# Variants of a minibinder against a Gilvibacter DUF7793 protein

The target was a DUF7793 domain-containing protein from Gilvibacter.

Target sequence: MNQAVVFEKAKFWRDQDILFITFHNRDICHSMPLAAMERYVDTIHALCENKPTPFLIDVTDALGSYSIAAAKYFGKCKKLEKIRVAEAFVANRIGSKLTIRSFKRIYDSKTPYEICDTTKEALAYCKQFVK

Starting binder: SRKAAFAELFRSHDALLDWISDNADSGELTEENVVRRADRIWARFAELTGGKVEPSDQQMFRGEVMIVYRYVKENR

Co-folded model of the target and the binder:
């Protein structure tokens, strides 16, 4: 079975050539620090095994925000350059949708992405990029 | 419809971010002008949704716009 890597505020696993990410955080004042993002990127890199992989990123249970350093690191990360082929975000709150749009515009304008209301829609988007 | 309201909000948000970037060296780029523009966009969104908006979402919207404003100001 596919191995899941679980952190306090995030869960990562690969299934059917898609990398699944669930962020969760109940503290609206929390800002994801750079050190956490560095660990998350290392985990993503390990799970993808140098294979081009679409990401499904579920933020429906994430109330907080990101630090500028964490966002910049993730968006401009060279480790993921040839691995991150697309991103499908699952987001149900307007604040989350706007946060994602700002992030993509400022820190990663190159990776194709879609903001989806449901996991089903996000899976459909990701499957377009599975080889 | 709600989809149309979101589409207009996203388009307006993109245009505001473009304006901030395009006016990085202009005297028109001020916190007051950015907040005024953001509040106008949100008021339109609230109108299009029949007032079905959450105050916390407005605060998040304004906050995200201000993050971009500060980024542009600090890097100019």
């Amino acid at each position: 079975m596919n191995q899941a890597v679980v952190f306090e505020k995030a869960k990562f696993w690969r299934d059917q050539d898609i990398l699944f990410i669930t962020f969760h955080n109940r503290d609206i004042c929390h800002s994801m620090p750079l050190a956490a993002m560095e660990r998350y990127v290392d985990t993503i890199h390990a799970l993808c095994e140098n294979k081009p992989t679409p990401f499904l990123i579920d933020v429906t249970d994430a109330l907080g925000s990101y630090s500028i350093a964490a966002a910049k690191y993730f968006g401009k990360c060279k480790k993921l350059e040839k691995i991150r082929v697309a991103e499908a975000f699952v987001a149900n709150r307007i604040g989350s949708k706007l946060t994602i749009r700002s992030f993509k515009r400022i820190y990663d304008s190159k990776t194709p992405y879609e903001i989806c209301d449901t996991t089903k829609e996000a899976l459909a988007y990701c499957k377009q990029f599975v080889k | 419809s709600r989809k149309a309201a979101f589409a207009e909000l996203f388009r307006s948000h993109d245009a505001l971010l473009d304006w901030i970037s395009d006016n990085a060296d202009s005297g028109e780029l001020t916190e007051e002008n950015v907040v005024r523009r953001a509040d106008r966009i949100w008021a339109r969104f609230a109108e299009l949704t029949g007032g079905k908006v959450e105050p916390s979402d407005q605060q998040m919207f304004r906050g995200e716009v201000m993050i971009v404003y500060r980024y542009v100001k600090e890097n100019r």

All structures and outcomes here were computed rather than measured, with each effect judged by comparing the scores of predicted interfaces.

## L17→W + M60→Q

The L17→W + M60→Q mutant scored level with the starting binder, which remained the parent, the best design so far. L17 had touched only target R105, while tryptophan also reached S102 and I106. Q60 stayed against target G95 and added a hydrogen bond to its backbone. Binder V68 lost target I106, however, possibly offsetting these additions.

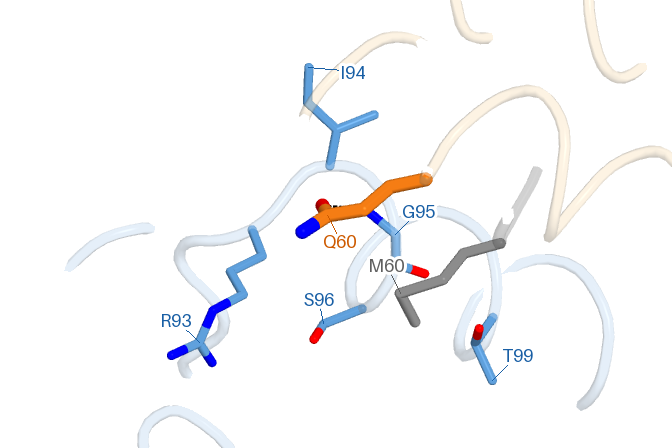
M60→Q near target I94, G95 and S96, with the old side chain gray, the new one orange and target residues blue. These views use one predicted model apiece and draw its polar contacts as dashes; the description keeps to bonds found in a majority of the models.

## L17→E

L17→E was predicted to be tolerated, without displacing the parent. Glutamate replaced leucine's packing against target R105 with a salt bridge and also hydrogen-bonded to target S102. This first-helix position seemed permissive, perhaps because arginine offers both a greasy stem and a charged tip.

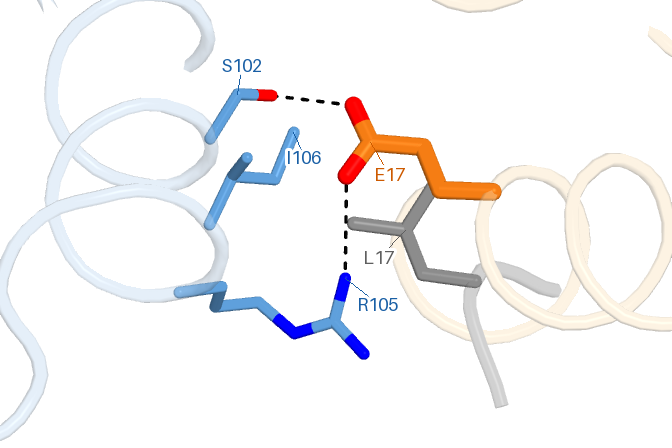
L17→E with target S102, R105 and I106.

## D18→W + D57→V

Predicted binding was weaker with D18→W + D57→V. In the parent, D18 formed a salt bridge with target R105, and D57, in the third helix, lay against target I94. The mutant could not be placed reliably, so its contacts were unknown. Losing two acids near a basic surface was a plausible cause, though neither change was isolated.

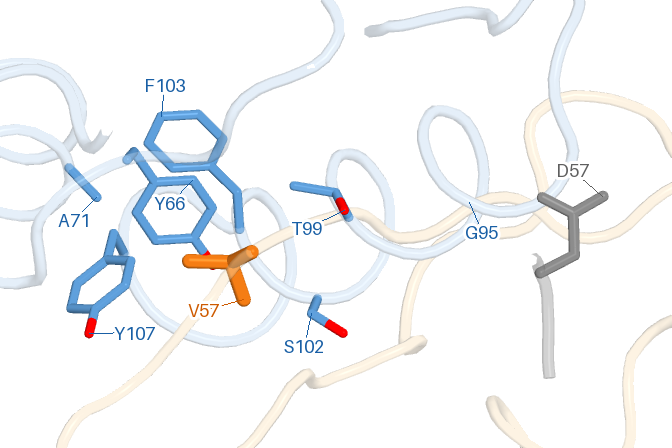
D57→V, with the mutant overlaid on the parent's pose and target residues including Y66, G95, T99 and F103.

## D14→W

D14→W scored below the parent. It removed the first-helix carboxylate that paired with target R101, and no dependable binding geometry emerged. The missing charge, the bulky indole or both may have been responsible.

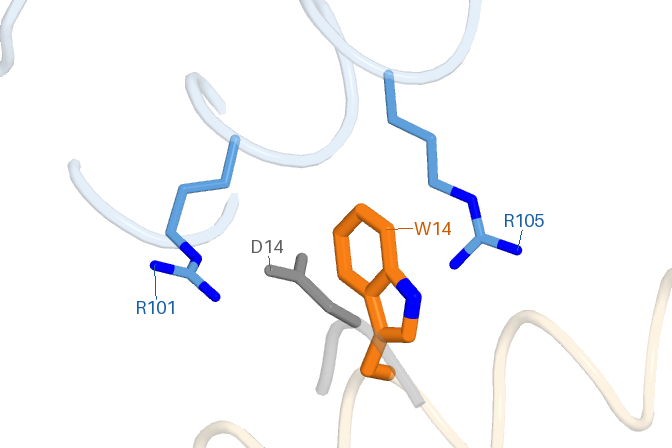
D14→W with target R101 and R105.

## E64→A

E64→A was far superior by the score and became the new parent. The third-helix glutamate had rested against target T99 without a salt bridge. Alanine instead touched target L98, and its backbone hydrogen-bonded to target S102. Binder H13 also gained a hydrogen bond to S102, while binder I67 reached target I68 and F103. Burying an unpaired charge is costly, so a small neutral side chain probably let the helix settle more comfortably.

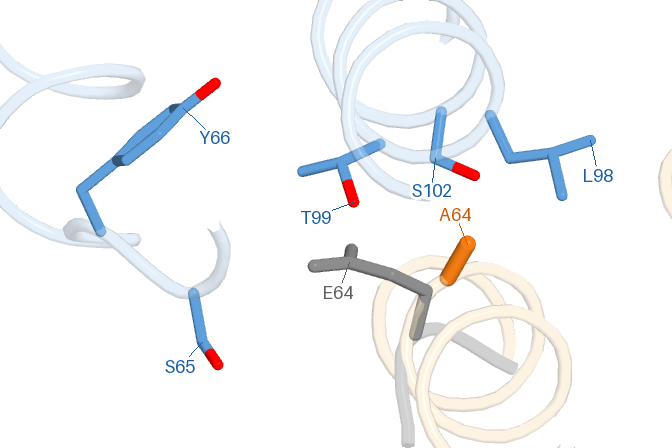
E64→A among target Y66, L98, T99 and S102.

## D57→L + V68→N

Together, D57→L + V68→N were predicted to destabilize the complex severely. D57 had contacted target I94, and V68, farther along the third helix, had nestled against target S102 and I106. The mutant's placement was too uncertain to assign new contacts. Asparagine may have suited the hydrophobic I106 poorly, but losing the aspartate could have mattered as much.

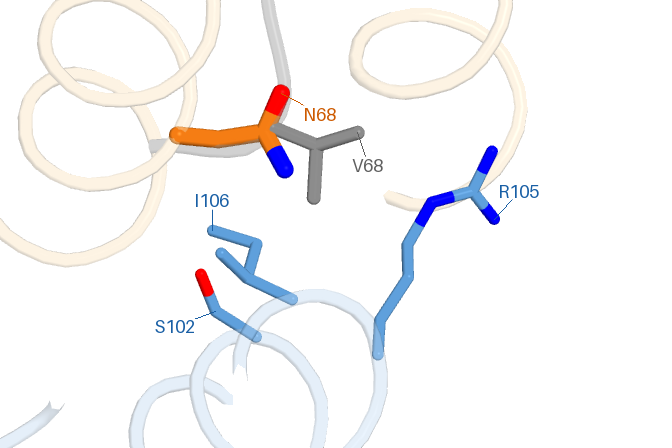
V68→N with target S102, R105 and I106.

## H13→Y

H13→Y was predicted to be advantageous and was carried forward. In the first helix, histidine had touched target L98 and hydrogen-bonded to S102. Tyrosine kept the L98 packing and bonded to that residue's backbone instead. Binder F10 gained target I94, and binder D57 gained packing and a hydrogen bond at target G95, although binder A64 lost its L98 and S102 contacts. The larger ring may have covered the leucine better.

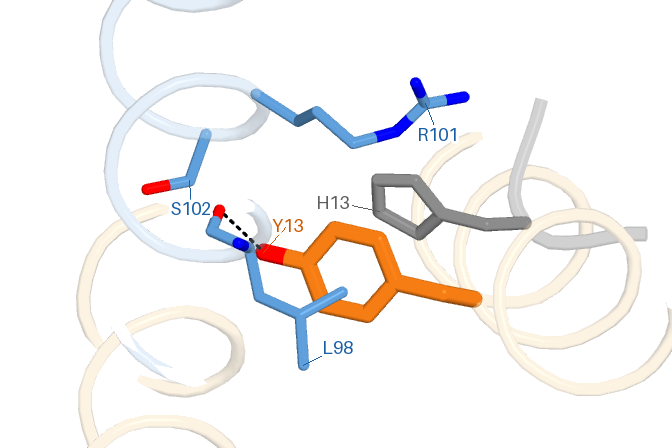
H13→Y beside target L98, R101 and S102.

## D57→E + I67→V + R70→M

The D57→E + I67→V + R70→M mutant scored far below the parent. D57 had made a salt bridge with target R93 and a hydrogen bond to the G95 backbone, whereas the longer glutamate kept only the contact with I94. Binder position 67 switched from target Y66 to F103, and position 70 lost its glancing touch on target I68. Binder Q59 and M60 also left target I28. Aspartate's exact reach may have mattered, but the three effects could not be separated.

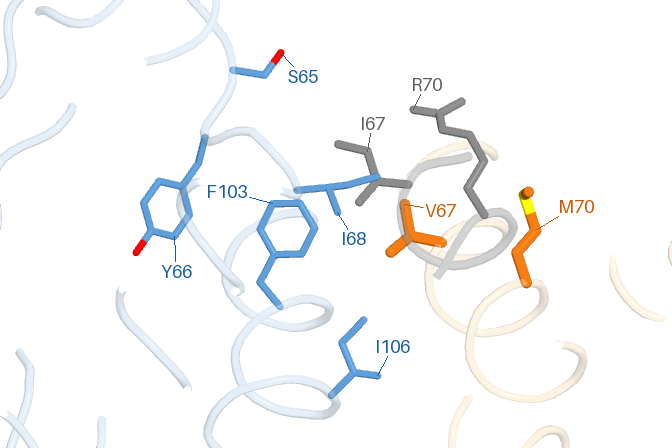
I67→V + R70→M near target Y66, I68 and F103.

## S56→E

S56→E weakened predicted binding. Serine had hydrogen-bonded to target R93, while glutamate lay against target I28 and L63 without forming a salt bridge. Some packing was added elsewhere, and binder Y71 lost target K72. In this parent, the change apparently traded a satisfied polar contact for a charge beside hydrophobic residues.

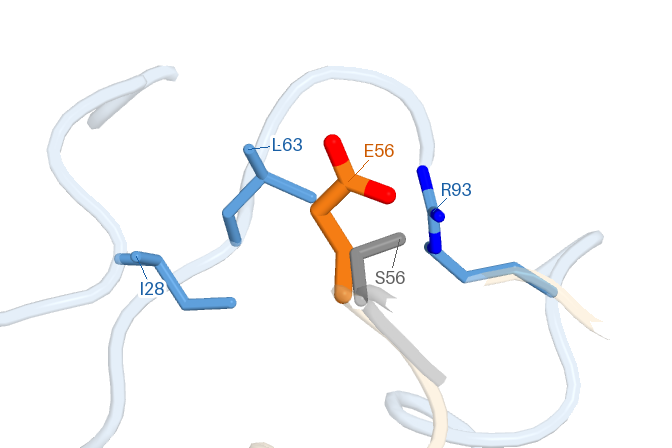
S56→E with target I28, L63 and R93.

## D14→R + I67→N

By the score, D14→R + I67→N was inferior to the parent. Reversing the charge at binder position 14 broke the salt bridge to target R101 and put a positive group near target R105. N67 stayed against target Y66 and hydrogen-bonded to S65, but binder Y71 lost target I68 and K72. As with D14→W, the result suggested a need for the acid, although I67→N may have contributed.

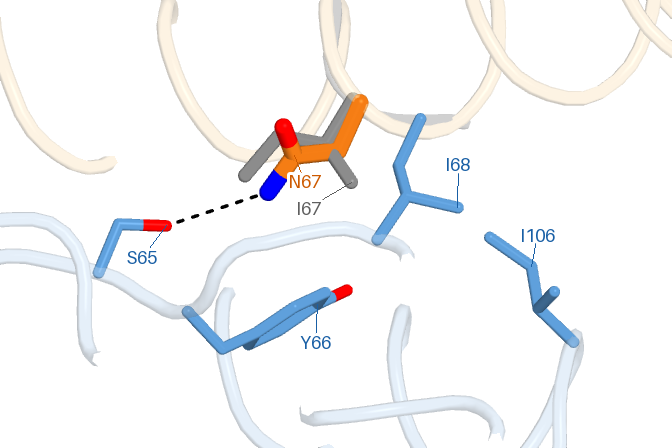
I67→N near target S65, Y66 and I68.

## S21→E

S21→E was predicted to be highly damaging. Serine had only grazed target R105, and glutamate formed a salt bridge with it. Elsewhere, two hydrogen bonds to target S102 appeared, while binder D57, M60 and Y71 lost packing against target G95, L63 and I68, respectively. The new pair may have shifted the binder, but the contacts did not clearly explain so large a drop.

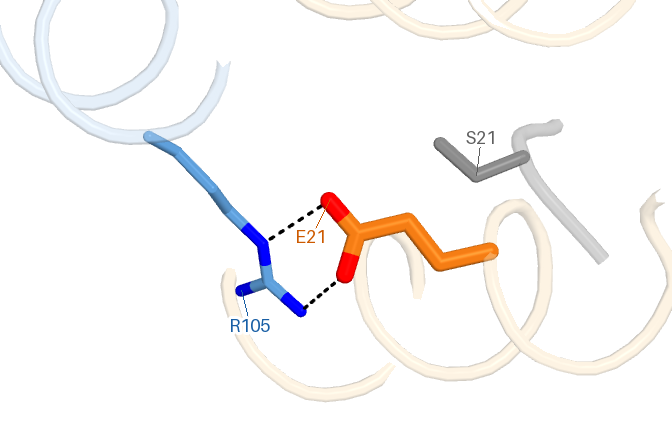
S21→E beside target R105.

## F6→E + F10→I + Y13→H

Predicted binding was stronger with F6→E + F10→I + Y13→H, and this mutant became the parent. F6 had lacked a consistent contact, whereas E6 touched target I94. I10 kept target I94 and R101 but gave up K97 and L98. H13 stayed on target L98 without tyrosine's hydrogen bond. Binder L9, L17 and M60 gained target L98, S102 and S96, respectively. Since histidine had earlier scored below tyrosine, the gain plausibly came from positions 6 and 10, or from the combination.

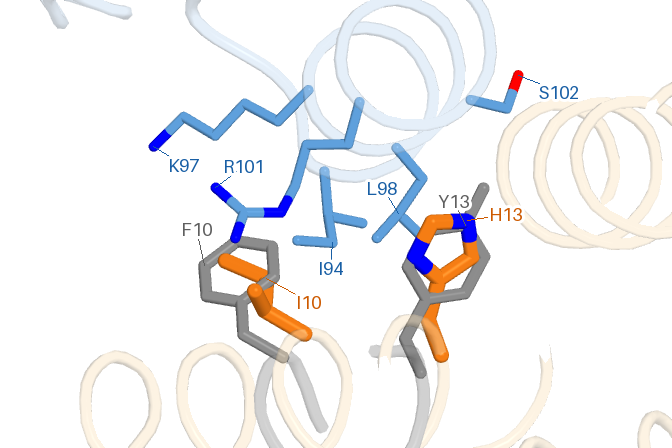
F10→I + Y13→H facing target I94, K97, L98 and R101.

## F45→L

F45→L scored about the same as the parent and was not kept. The second-helix phenylalanine had reached target I94, while leucine made no persistent contact. Several other binder residues surrounded I94, which probably made this one dispensable.

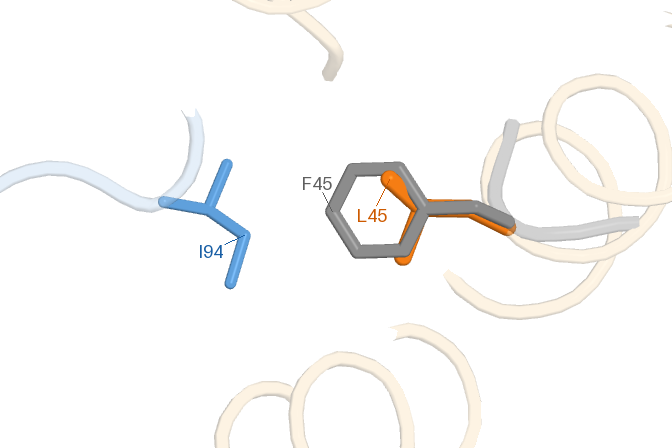
F45→L near target I94.

## H13→F + S56→E

The pair H13→F + S56→E was predicted to stabilize the complex, and both changes were kept. Phenylalanine took over histidine's contact with target L98, offering it a fully nonpolar ring. E56 again touched target I28, but this time replaced serine's hydrogen bond to target R93 with a salt bridge. Binder D57 also gained packing against R93. S56→E alone had scored below an earlier parent, so either F13 outweighed its cost or the new surroundings suited glutamate better.

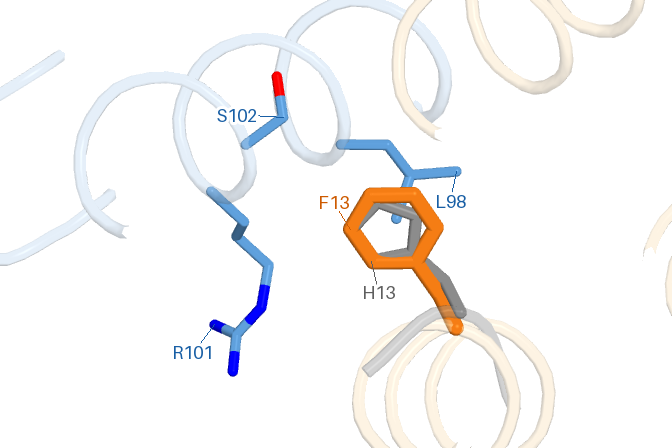
H13→F with target L98, R101 and S102.

## Q59→R

Q59→R left predicted binding essentially unchanged, and the parent stayed. Both side chains leaned on I28 in a target loop, presumably through their methylene groups, and the added charge found no partner.

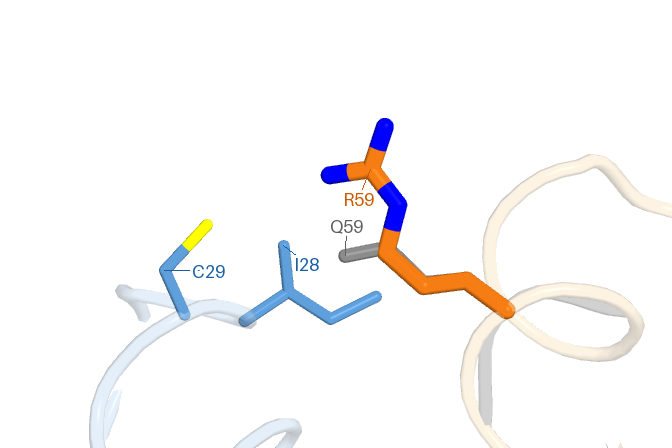
Q59→R beside target I28 and C29.

## E6→M

E6→M was predicted to be tolerated but was not adopted. Methionine kept the contact with target I94 and added K97, while binder V68 lost target I106. A negative charge at position 6 therefore seemed unnecessary.

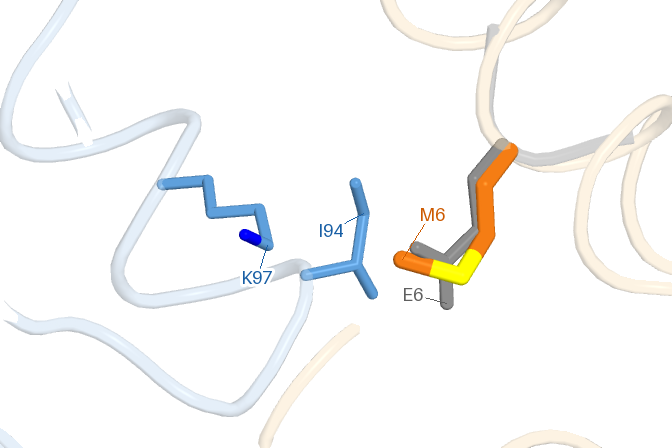
E6→M with target I94 and K97.

## F13→V

The F13→V mutant scored below the parent. Valine still touched target L98, as binder A64 now did, but binder Y71 lost target K72. A short, branched side chain probably covered the leucine less fully than a ring, and valine is also less favorable in helices.

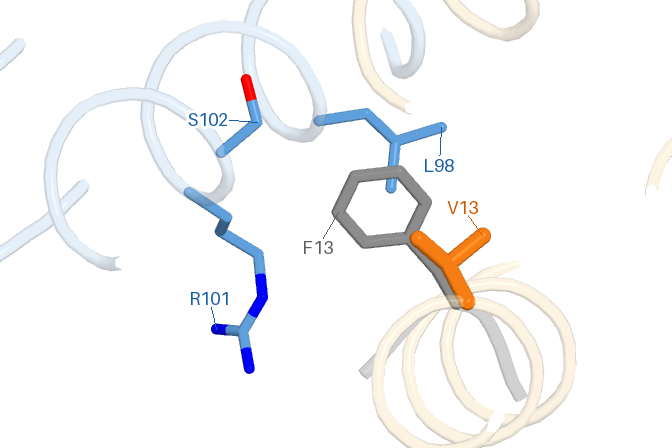
F13→V near target L98, R101 and S102.

## V53→T

V53→T was neutral by the score and was left out. Neither side chain at this binder loop position contacted the target consistently, which likely explained why the added hydroxyl mattered little.

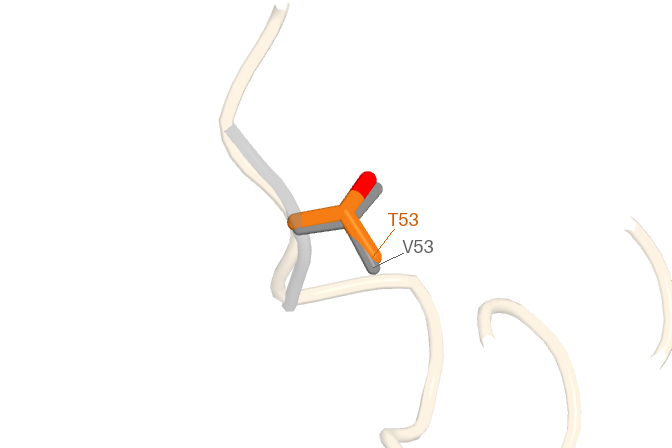
V53→T, with no target residue close enough to be drawn.

## Y71→F + N75→V

Y71→F + N75→V scored on a par with the parent, which was retained. Near the end of the third helix, F71 preserved tyrosine's contacts with target I68, K72 and I106, suggesting that the hydroxyl was dispensable. N75 had skimmed target K72, whereas valine rested on target I68. Binder F45 and V68 lost target I94 and I106, respectively.

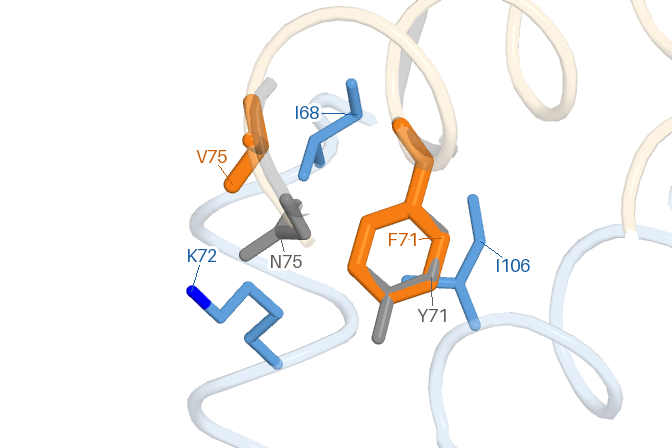
Y71→F + N75→V with target I68, K72 and I106.

## F6→E + F10→I + H13→F + S56→E + E64→A

The best design overall carried these five changes, scored far above the start and had a confidently predicted interface.

Final binder: SRKAAEAELIRSFDALLDWISDNADSGELTEENVVRRADRIWARFAELTGGKVEPEDQQMFRGAVMIVYRYVKENR

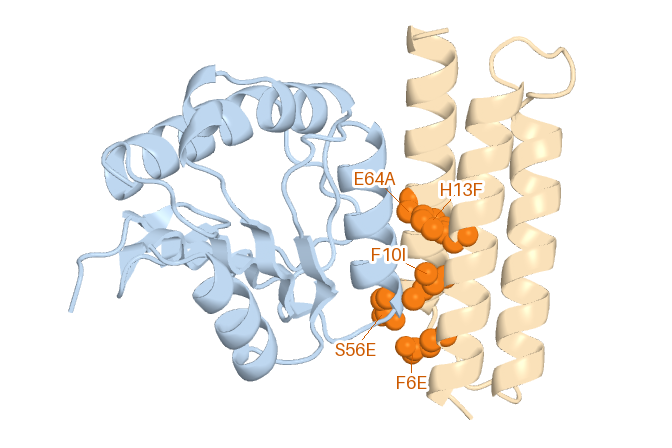
The whole final complex, with the target pale blue, the binder pale orange and side chains that differ from the start as orange spheres.

## What this target wanted from a binder

The predictions favored nonpolar cover for target I94 and L98, supplied by binder L9, I10, F61 and an aromatic ring at position 13. Along the third helix, M60 lay against target I28 and L63, while I67, V68 and Y71 gathered around target I106. The clearest single gain came from small, neutral alanine at position 64.

Around this packing, the predictions favored acids facing the target's arginines: binder D14 with R101, D18 with R105, and D57 with R93. Glutamate at 56 was favored only alongside F13 in a later parent. Binder positions 6, 17, 45, 53, 59 and 75 accepted the alternatives tried.

The scores argued against glutamate at 64 or 21, valine at 13 and replacing D14. Mutants that replaced D57 or put asparagine at 67 or 68 also scored lower, though always with other changes present. An extra salt bridge or hydrogen bond did not by itself ensure stronger predicted binding.